Biochemist: The target is the sulfur carrier protein ThiS from Nitrospiraceae: MHGRNTLAIAFLSIRMKIVVNGEHREAEEPLTVAQLLETLHLRSEQVAVEINLKILDRGEFLNWNLQDGDKVEILSFIGGGSPT

The starting nanobody, numbered sequentially along its chain, is: EVQLVESGGGLVKPGGSLRLSCAASGRTSDTLVMAWFRQAPGKEREFVSAIFSGGWIFYADSVKGRFTISRDNAKNSLYLQMNSLRAEDTAVYYCAAVRGTGSLWSKEDSFYWGQGTLVTVSS

The predicted pose of the binder on its target:
Amino acid sequence: MHGRNTLAIAFLSIRMKIVVNGEHREAEEPLTVAQLLETLHLRSEQVAVEINLKILDRGEFLNWNLQDGDKVEILSFIGGGSPT
Amino acid sequence: EVQLVESGGGLVKPGGSLRLSCAASGRTSDTLVMAWFRQAPGKEREFVSAIFSGGWIFYADSVKGRFTISRDNAKNSLYLQMNSLRAEDTAVYYCAAVRGTGSLWSKEDSFYWGQGTLVTVSS
């Protein structure tokens, strides 16, 4: 078995396609909303996130795994805006 | 790429109303998050209101109950109805559309911006 090369290839082939703010993006699974925001240099307390037309509660960002085909909309704002 | 053109600004007395419009063109669709921001003289640009593709709406606390955001997806247009205007609402109002994340690394680069429309609330 050439496991080292086989495992490395299999590991590197885990990918998903998502749409973030209208732009297509490839990412490796697993990726949480919190990790996506970190990649974008966005702070969780200053953003609102909608996934597939549903607002995601900020308390779920750390544990929400993005899936292939997800459509993500992110608004970063400063000031007093809040959901509901 | 997206182009945004605001209109509807002007001079209005306290207690008055104005309706701002923003026409979007280019690669936009009715799924983009769109927002209004404003910048008063000597102050930083601040969030006013936003509407998500799913219809979720956000307002800054300072404008809740007085301003209403709406969108006409068929016309790719965003509106801000401003009622009960106060002197502190005086600012340049900017239409904004959220840009894709692959090309942006800062908050200022997170949006396409219009050139702004001036709203002056004065006796």

Structural biologist: Every structure and every effect on binding here comes from computation rather than experiment.

Biochemist: Do the nanobody substitutions V98A and G100S leave binding intact?

Structural biologist: No, they are predicted to impair it severely. In the binder's CDR3 loop, V98 rests against target N21, while G100 grazes target V20, N21 and E23. The variant has no reliable placement on ThiS. Alanine may give up a useful contact, or serine may crowd the loop, but the two effects cannot be separated.

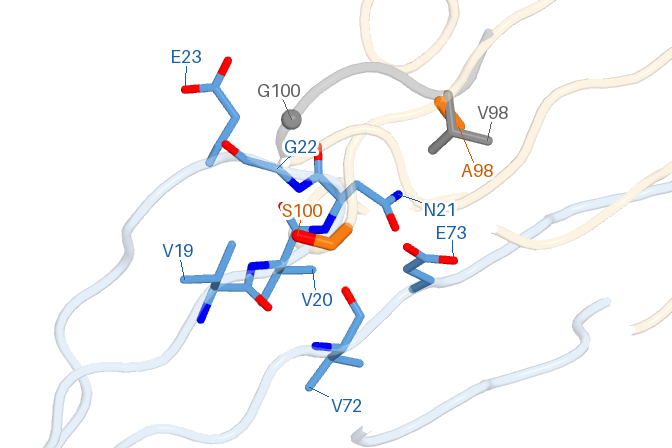
Close-up of G100S and V98A, with old side chains gray, new ones orange, and target V19, V20, N21, G22, E23, V72 and E73 blue. Here and below, any dashes link polar atoms that lie close in one sampled model; the description keeps to bonds found in a majority of the models.

Biochemist: Back on the starting design, is binding stronger or weaker with L32Y and G102Y?

Structural biologist: Stronger, by prediction. Binder L32 only brushes target E73, whereas Y32 lies against G22 and E73. Binder G102 hardly reaches target R25, but Y102 contacts L42, I74, L75 and S76 and hydrogen-bonds to the backbone of I74 and S76. Binder T101 also gains a hydrogen bond to target E23. Tyrosine plausibly suits this mix of nonpolar side chains and exposed backbone, though neither substitution earns sole credit. Both carry forward.

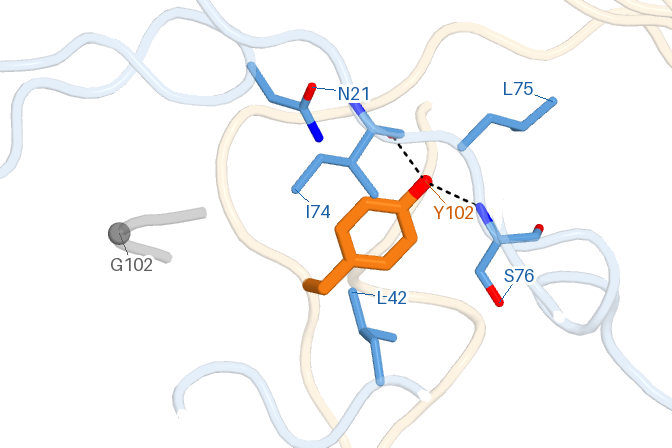
Close-up of G102Y with target N21, L42, I74, L75 and S76.

Biochemist: Would adding F52Y and G55K help or hurt the interaction?

Structural biologist: Hurt, and badly, in the prediction. In CDR2, binder F52 covers target A48, E50, E73 and L75, and G55 skims E50. No convincing complex emerges afterward. The added hydroxyl may fit poorly, or the loop may need its glycine.

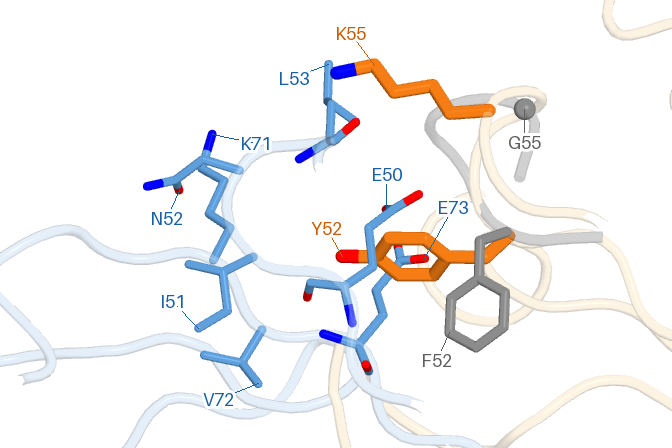
Close-up of F52Y and G55K with target E50, I51, N52, L53, K71, V72 and E73.

Biochemist: Would you classify S53I as affinity-enhancing, affinity-reducing or neutral?

Structural biologist: Affinity-enhancing, as modelled. Binder S53 hydrogen-bonds to target E73 through both side chain and backbone. Isoleucine instead nestles against target L53 and E73, and its backbone bonds to target E50. The nonpolar contact and new backbone bond apparently outweigh what serine offers. S53I joins the best design so far.

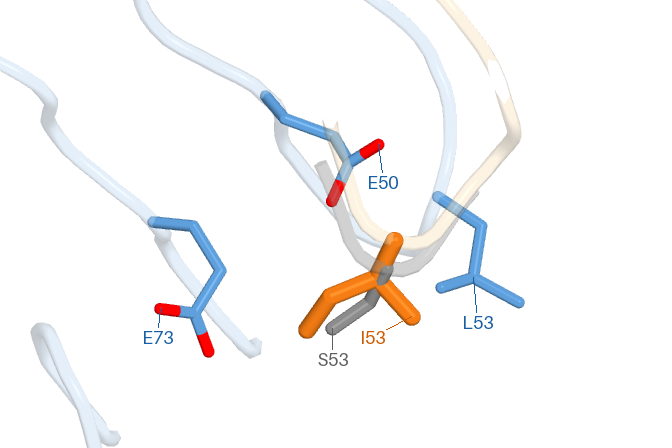
Close-up of S53I with target E50, L53 and E73.

Biochemist: Does binding rise after G55R?

Structural biologist: No, predicted binding falls sharply. Binder G55 has only a glancing contact with target E50, yet replacing it alone leaves no credible bound arrangement. Arginine might seem a natural partner for that glutamate, but the loop probably needs glycine's small size or backbone freedom.

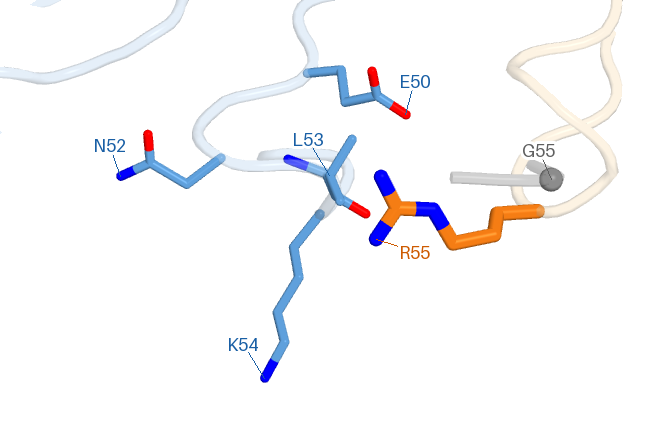
Close-up of G55R with target E50, N52, L53 and K54.

Biochemist: Do W56D and E108R leave binding intact?

Structural biologist: Yes, and they are predicted to improve it. Binder position 56 in CDR2 leans on target I55 as either tryptophan or aspartate, and position 108 in CDR3 makes no consistent target contact before or after. The contacts don't explain the gain. Both substitutions are kept, alongside L32Y, S53I and G102Y.

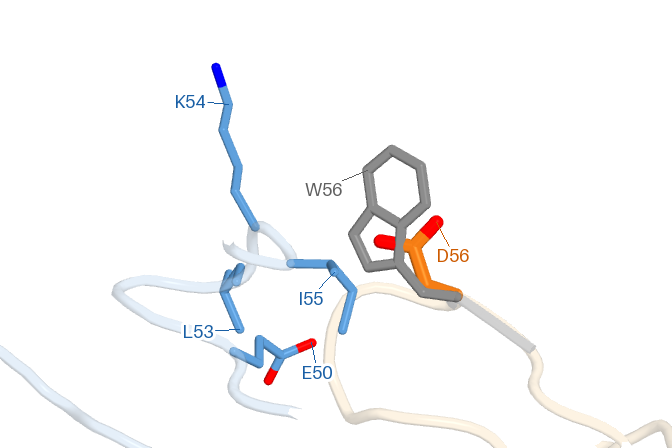
Close-up of W56D with target E50, L53, K54 and I55.

Biochemist: Which word fits binding with G55D and G100D, stronger or weaker?

Structural biologist: Weaker, by a wide predicted margin. In the best design so far, binder G55 sits at the edge of target E50, and the backbone of G100 hydrogen-bonds to target N21. The variant cannot be placed with confidence. Aspartates could restrict both loops, and they bring negative charge toward an already acidic surface.

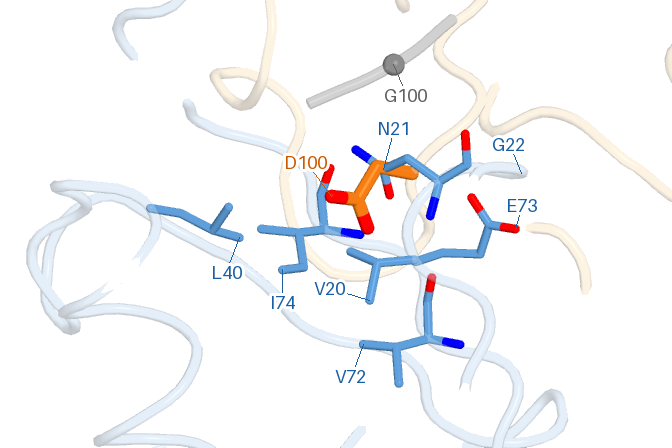
Close-up of G100D with target V20, N21, G22, L40, V72, E73 and I74.

Biochemist: Would D56L with Y102N help or hurt?

Structural biologist: Hurt, with a large computed loss. Beforehand, binder D56 touches target I55, while Y102 lies against L42, I74 and S76 and bonds to the backbone of the latter two. There is no dependable structure afterward. Asparagine can form hydrogen bonds but lacks tyrosine's reach and ring, which may matter, although D56L could contribute.

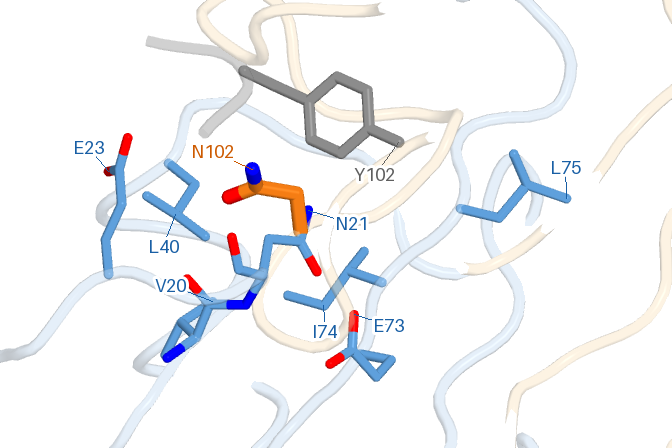
Close-up of Y102N with target V20, N21, E23, L40, E73, I74 and L75.

Biochemist: Is the design with I53H and Y102I affinity-enhancing, affinity-reducing or neutral?

Structural biologist: Strongly affinity-reducing, the prediction says. A polar ring replaces the binder isoleucine that meets target L53 and E73. At binder position 102, isoleucine stays hydrophobic but has no hydroxyl to offer the backbone of target I74 and S76. Either might explain why no clear binding mode appears.

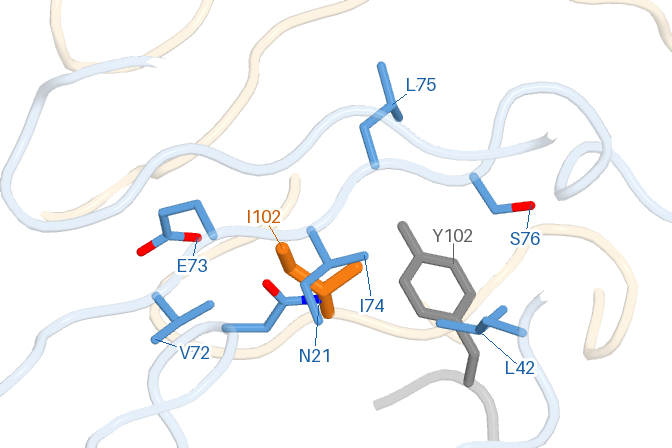
Close-up of Y102I with target N21, L42, V72, E73, I74, L75 and S76.

Biochemist: Does binding go up after F52N and I53L?

Structural biologist: No, it is expected to drop steeply. Binder F52 spans target A48, E50, I55, E73 and L75, a patch that asparagine is probably too small and polar to cover. Leucine keeps binder position 53 nonpolar but alters its branching. With the variant's placement uncertain, I can't apportion the loss.

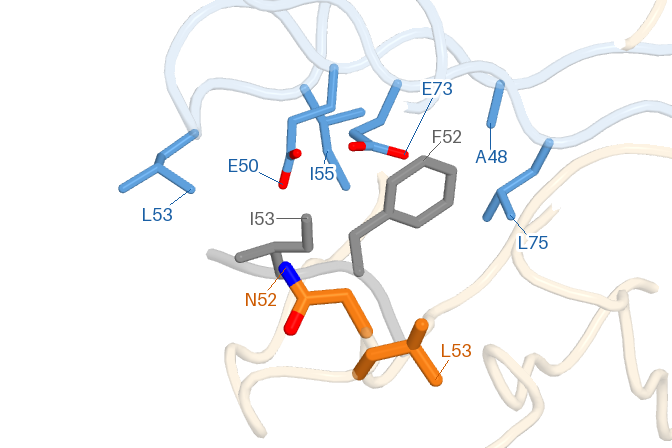
Close-up of binder F52N and I53L with target A48, E50, L53, I55, E73 and L75.

Biochemist: Is binding preserved with V33N and I53N?

Structural biologist: No, it is greatly impaired in the model. Binder V33, in CDR1, and I53 both press against target E73, and I53 also meets target L53. The variant yields no trustworthy complex. This hints that nonpolar packing around that glutamate is worth more than additional polar groups.

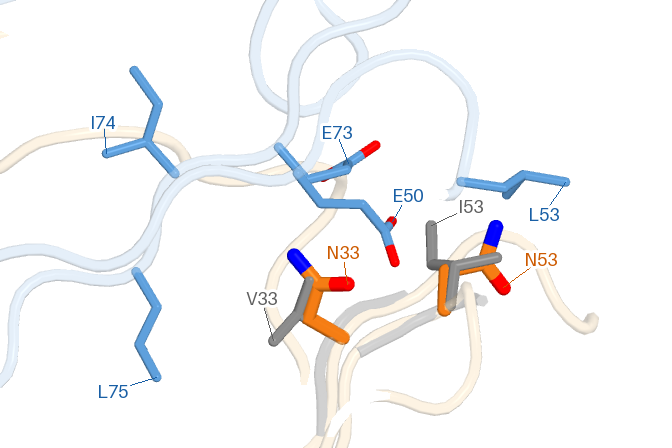
Close-up of I53N and V33N with target E50, L53, E73, I74 and L75.

Biochemist: Stronger or weaker with D56A and Y102S?

Structural biologist: Much weaker, as computed. Binder A56 keeps the contact with target I55 and adds E50, but S102 merely brushes N21, without tyrosine's hold on L42, I74 and S76. The nanobody shifts: its F37 meets target F77, its V98 meets L75, and its R45 bonds to the backbone of G81. Meanwhile binder V33 loses target E73, and binder I53 loses target L53 and E73. The new contacts seem a poor exchange for the old.

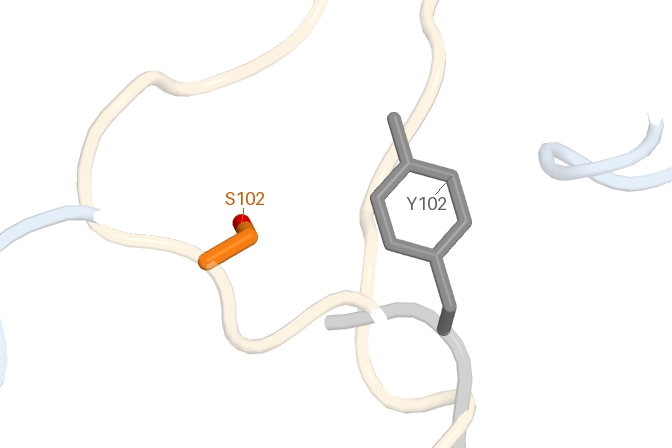
Close-up of Y102S, with no target residue near enough to be drawn.

Biochemist: Would V98L and Y102T help or hurt?

Structural biologist: Hurt, according to the prediction. Binder L98 retains target N21 and also reaches L75. Binder T102 trades tyrosine's site for target E23, which it touches and hydrogen-bonds through both side chain and backbone. As the nanobody repositions, its T101 gains target N21 and its F111 loses G79. The bonds to E23 apparently fail to replace the tyrosine's contacts, though V98L may share responsibility.

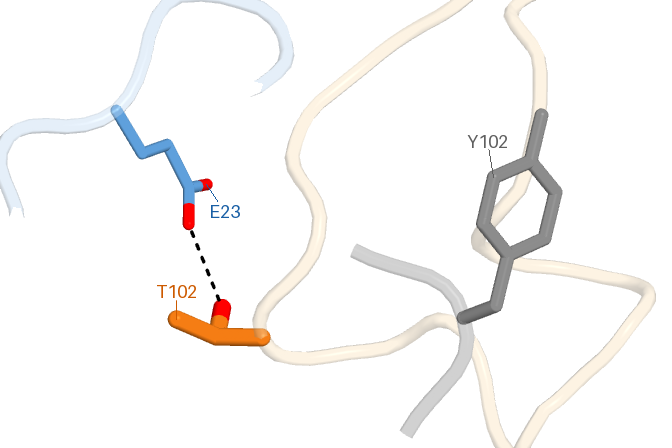
Close-up of Y102T with target E23.

Biochemist: How would you classify the effect of V33H and F58W on affinity?

Structural biologist: Affinity-reducing, with a large predicted effect. Binder V33 abuts target E73, and F58, in CDR2, fits against target A48, I55 and F77. Both replacements are bulkier, so crowding is plausible, but there is no reliable complex in which to see it.

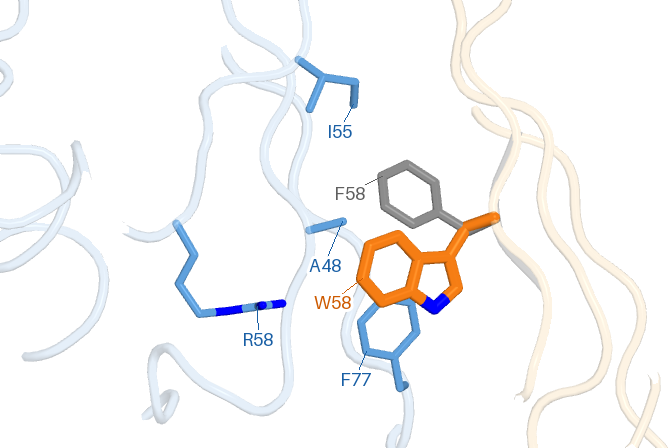
Close-up of F58W with target A48, I55, R58 and F77.

Biochemist: Does binding rise with F52I alone?

Structural biologist: No, modelled binding falls a long way. Without the binder's ring across target A48, E50, I55, E73 and L75, no well-defined arrangement is found. Hydrophobicity alone seems insufficient. Taken with the designs containing tyrosine or asparagine here, this suggests a preference for a flat ring with no polar group.

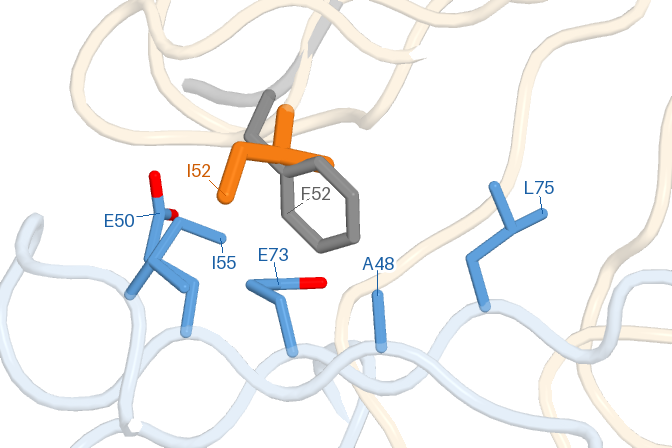
Close-up of F52I with target A48, E50, I55, E73 and L75.

Biochemist: Do A50Y and K107R leave binding intact?

Structural biologist: No, the predicted damage is severe. Binder A50, in CDR2, just reaches target L75, while K107, in CDR3, has no persistent target contact. The variant's position on ThiS is unresolved. Lysine to arginine is conservative, so I suspect there is too little room for tyrosine, but the pair doesn't establish that.

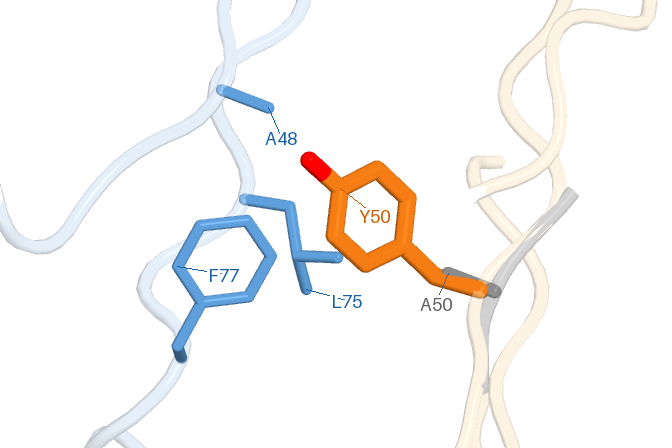
Close-up of A50Y with target A48, L75 and F77.

Biochemist: Is binding stronger or weaker with G54F and T101R?

Structural biologist: Far weaker, by prediction. Binder G54 hydrogen-bonds through its backbone to target E50, and T101 lightly touches target E23, R25 and L40. No convincing fit remains. Phenylalanine could distort the CDR2 turn, and arginine could be too long or be repelled by target R25.

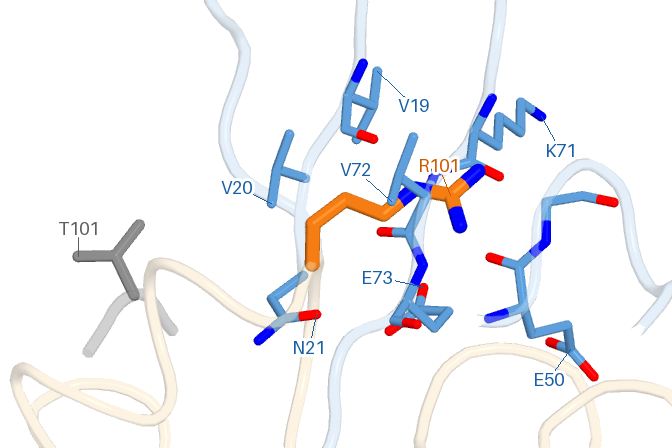
Close-up of T101R with target V19, V20, N21, E50, I51, K71, V72 and E73.

Biochemist: Would A50V and G100H help or hurt?

Structural biologist: Hurt, heavily, in the model. Binder A50 grazes target L75, and G100 makes its backbone bond to target N21. With both enlarged, the nanobody has no dependable placement. Each position may need to stay small, although neither is ever changed alone.

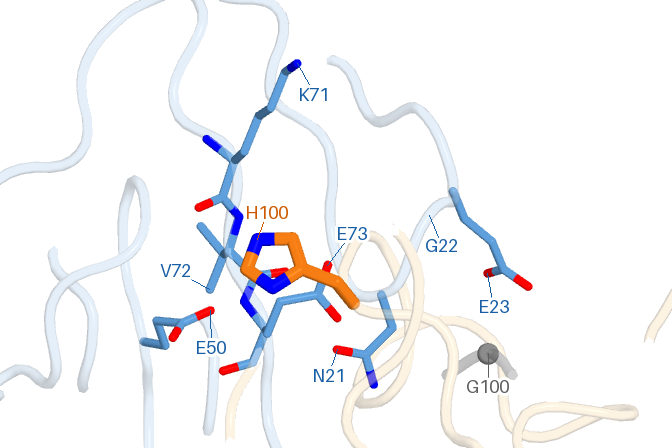
Close-up of G100H with target N21, G22, E23, E50, K71, V72 and E73.

Biochemist: Which design ranks best overall?

Structural biologist: The one carrying L32Y, S53I, W56D, G102Y and E108R. It is predicted to bind far better than the start, and its interface is modelled with confidence: EVQLVESGGGLVKPGGSLRLSCAASGRTSDTYVMAWFRQAPGKEREFVSAIFIGGDIFYADSVKGRFTISRDNAKNSLYLQMNSLRAEDTAVYYCAAVRGTYSLWSKRDSFYWGQGTLVTVSS

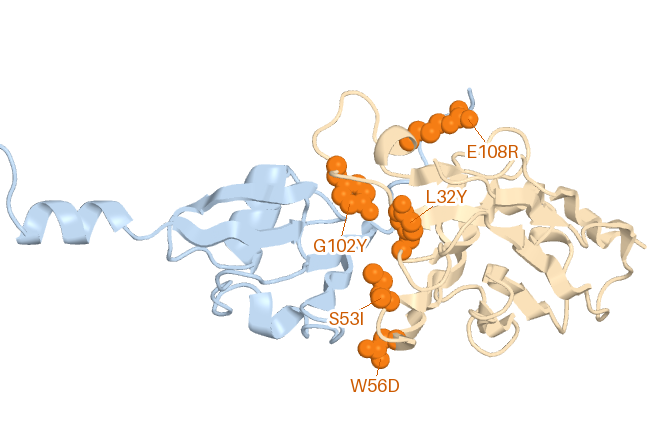
The whole final complex, with the target pale blue, the binder pale orange, and side chains that differ from the start as orange spheres.

Biochemist: What does this target want from a binder?

Structural biologist: The predictions favor aromatic and aliphatic side chains over the target's strands, supported by hydrogen bonds involving backbone. In CDR2, that means phenylalanine at 52 across target A48, E50, I55, E73 and L75, isoleucine at 53 against target L53 and E73, and phenylalanine at 58 by target A48, I55 and F77. The backbones of binder I53 and G54 bond to target E50.

In CDR3, they favor tyrosine at 102, reaching the backbone of target I74 and S76, with valine at 98 and glycine at 100 beside target N21, though that evidence comes from paired substitutions. Binder V33 meets target E73, and binder F37, F47 and F111 together cover target L75, F77 and G79. Position 56 needs no large ring.

The clearest things to avoid are replacing binder F52 or giving G55 a side chain. Designs that swap out Y102, make V33 or I53 polar, or enlarge A50, G54, F58 or G100 also fare poorly in the predictions. Small residues are best kept small here, even where they scarcely contact the target.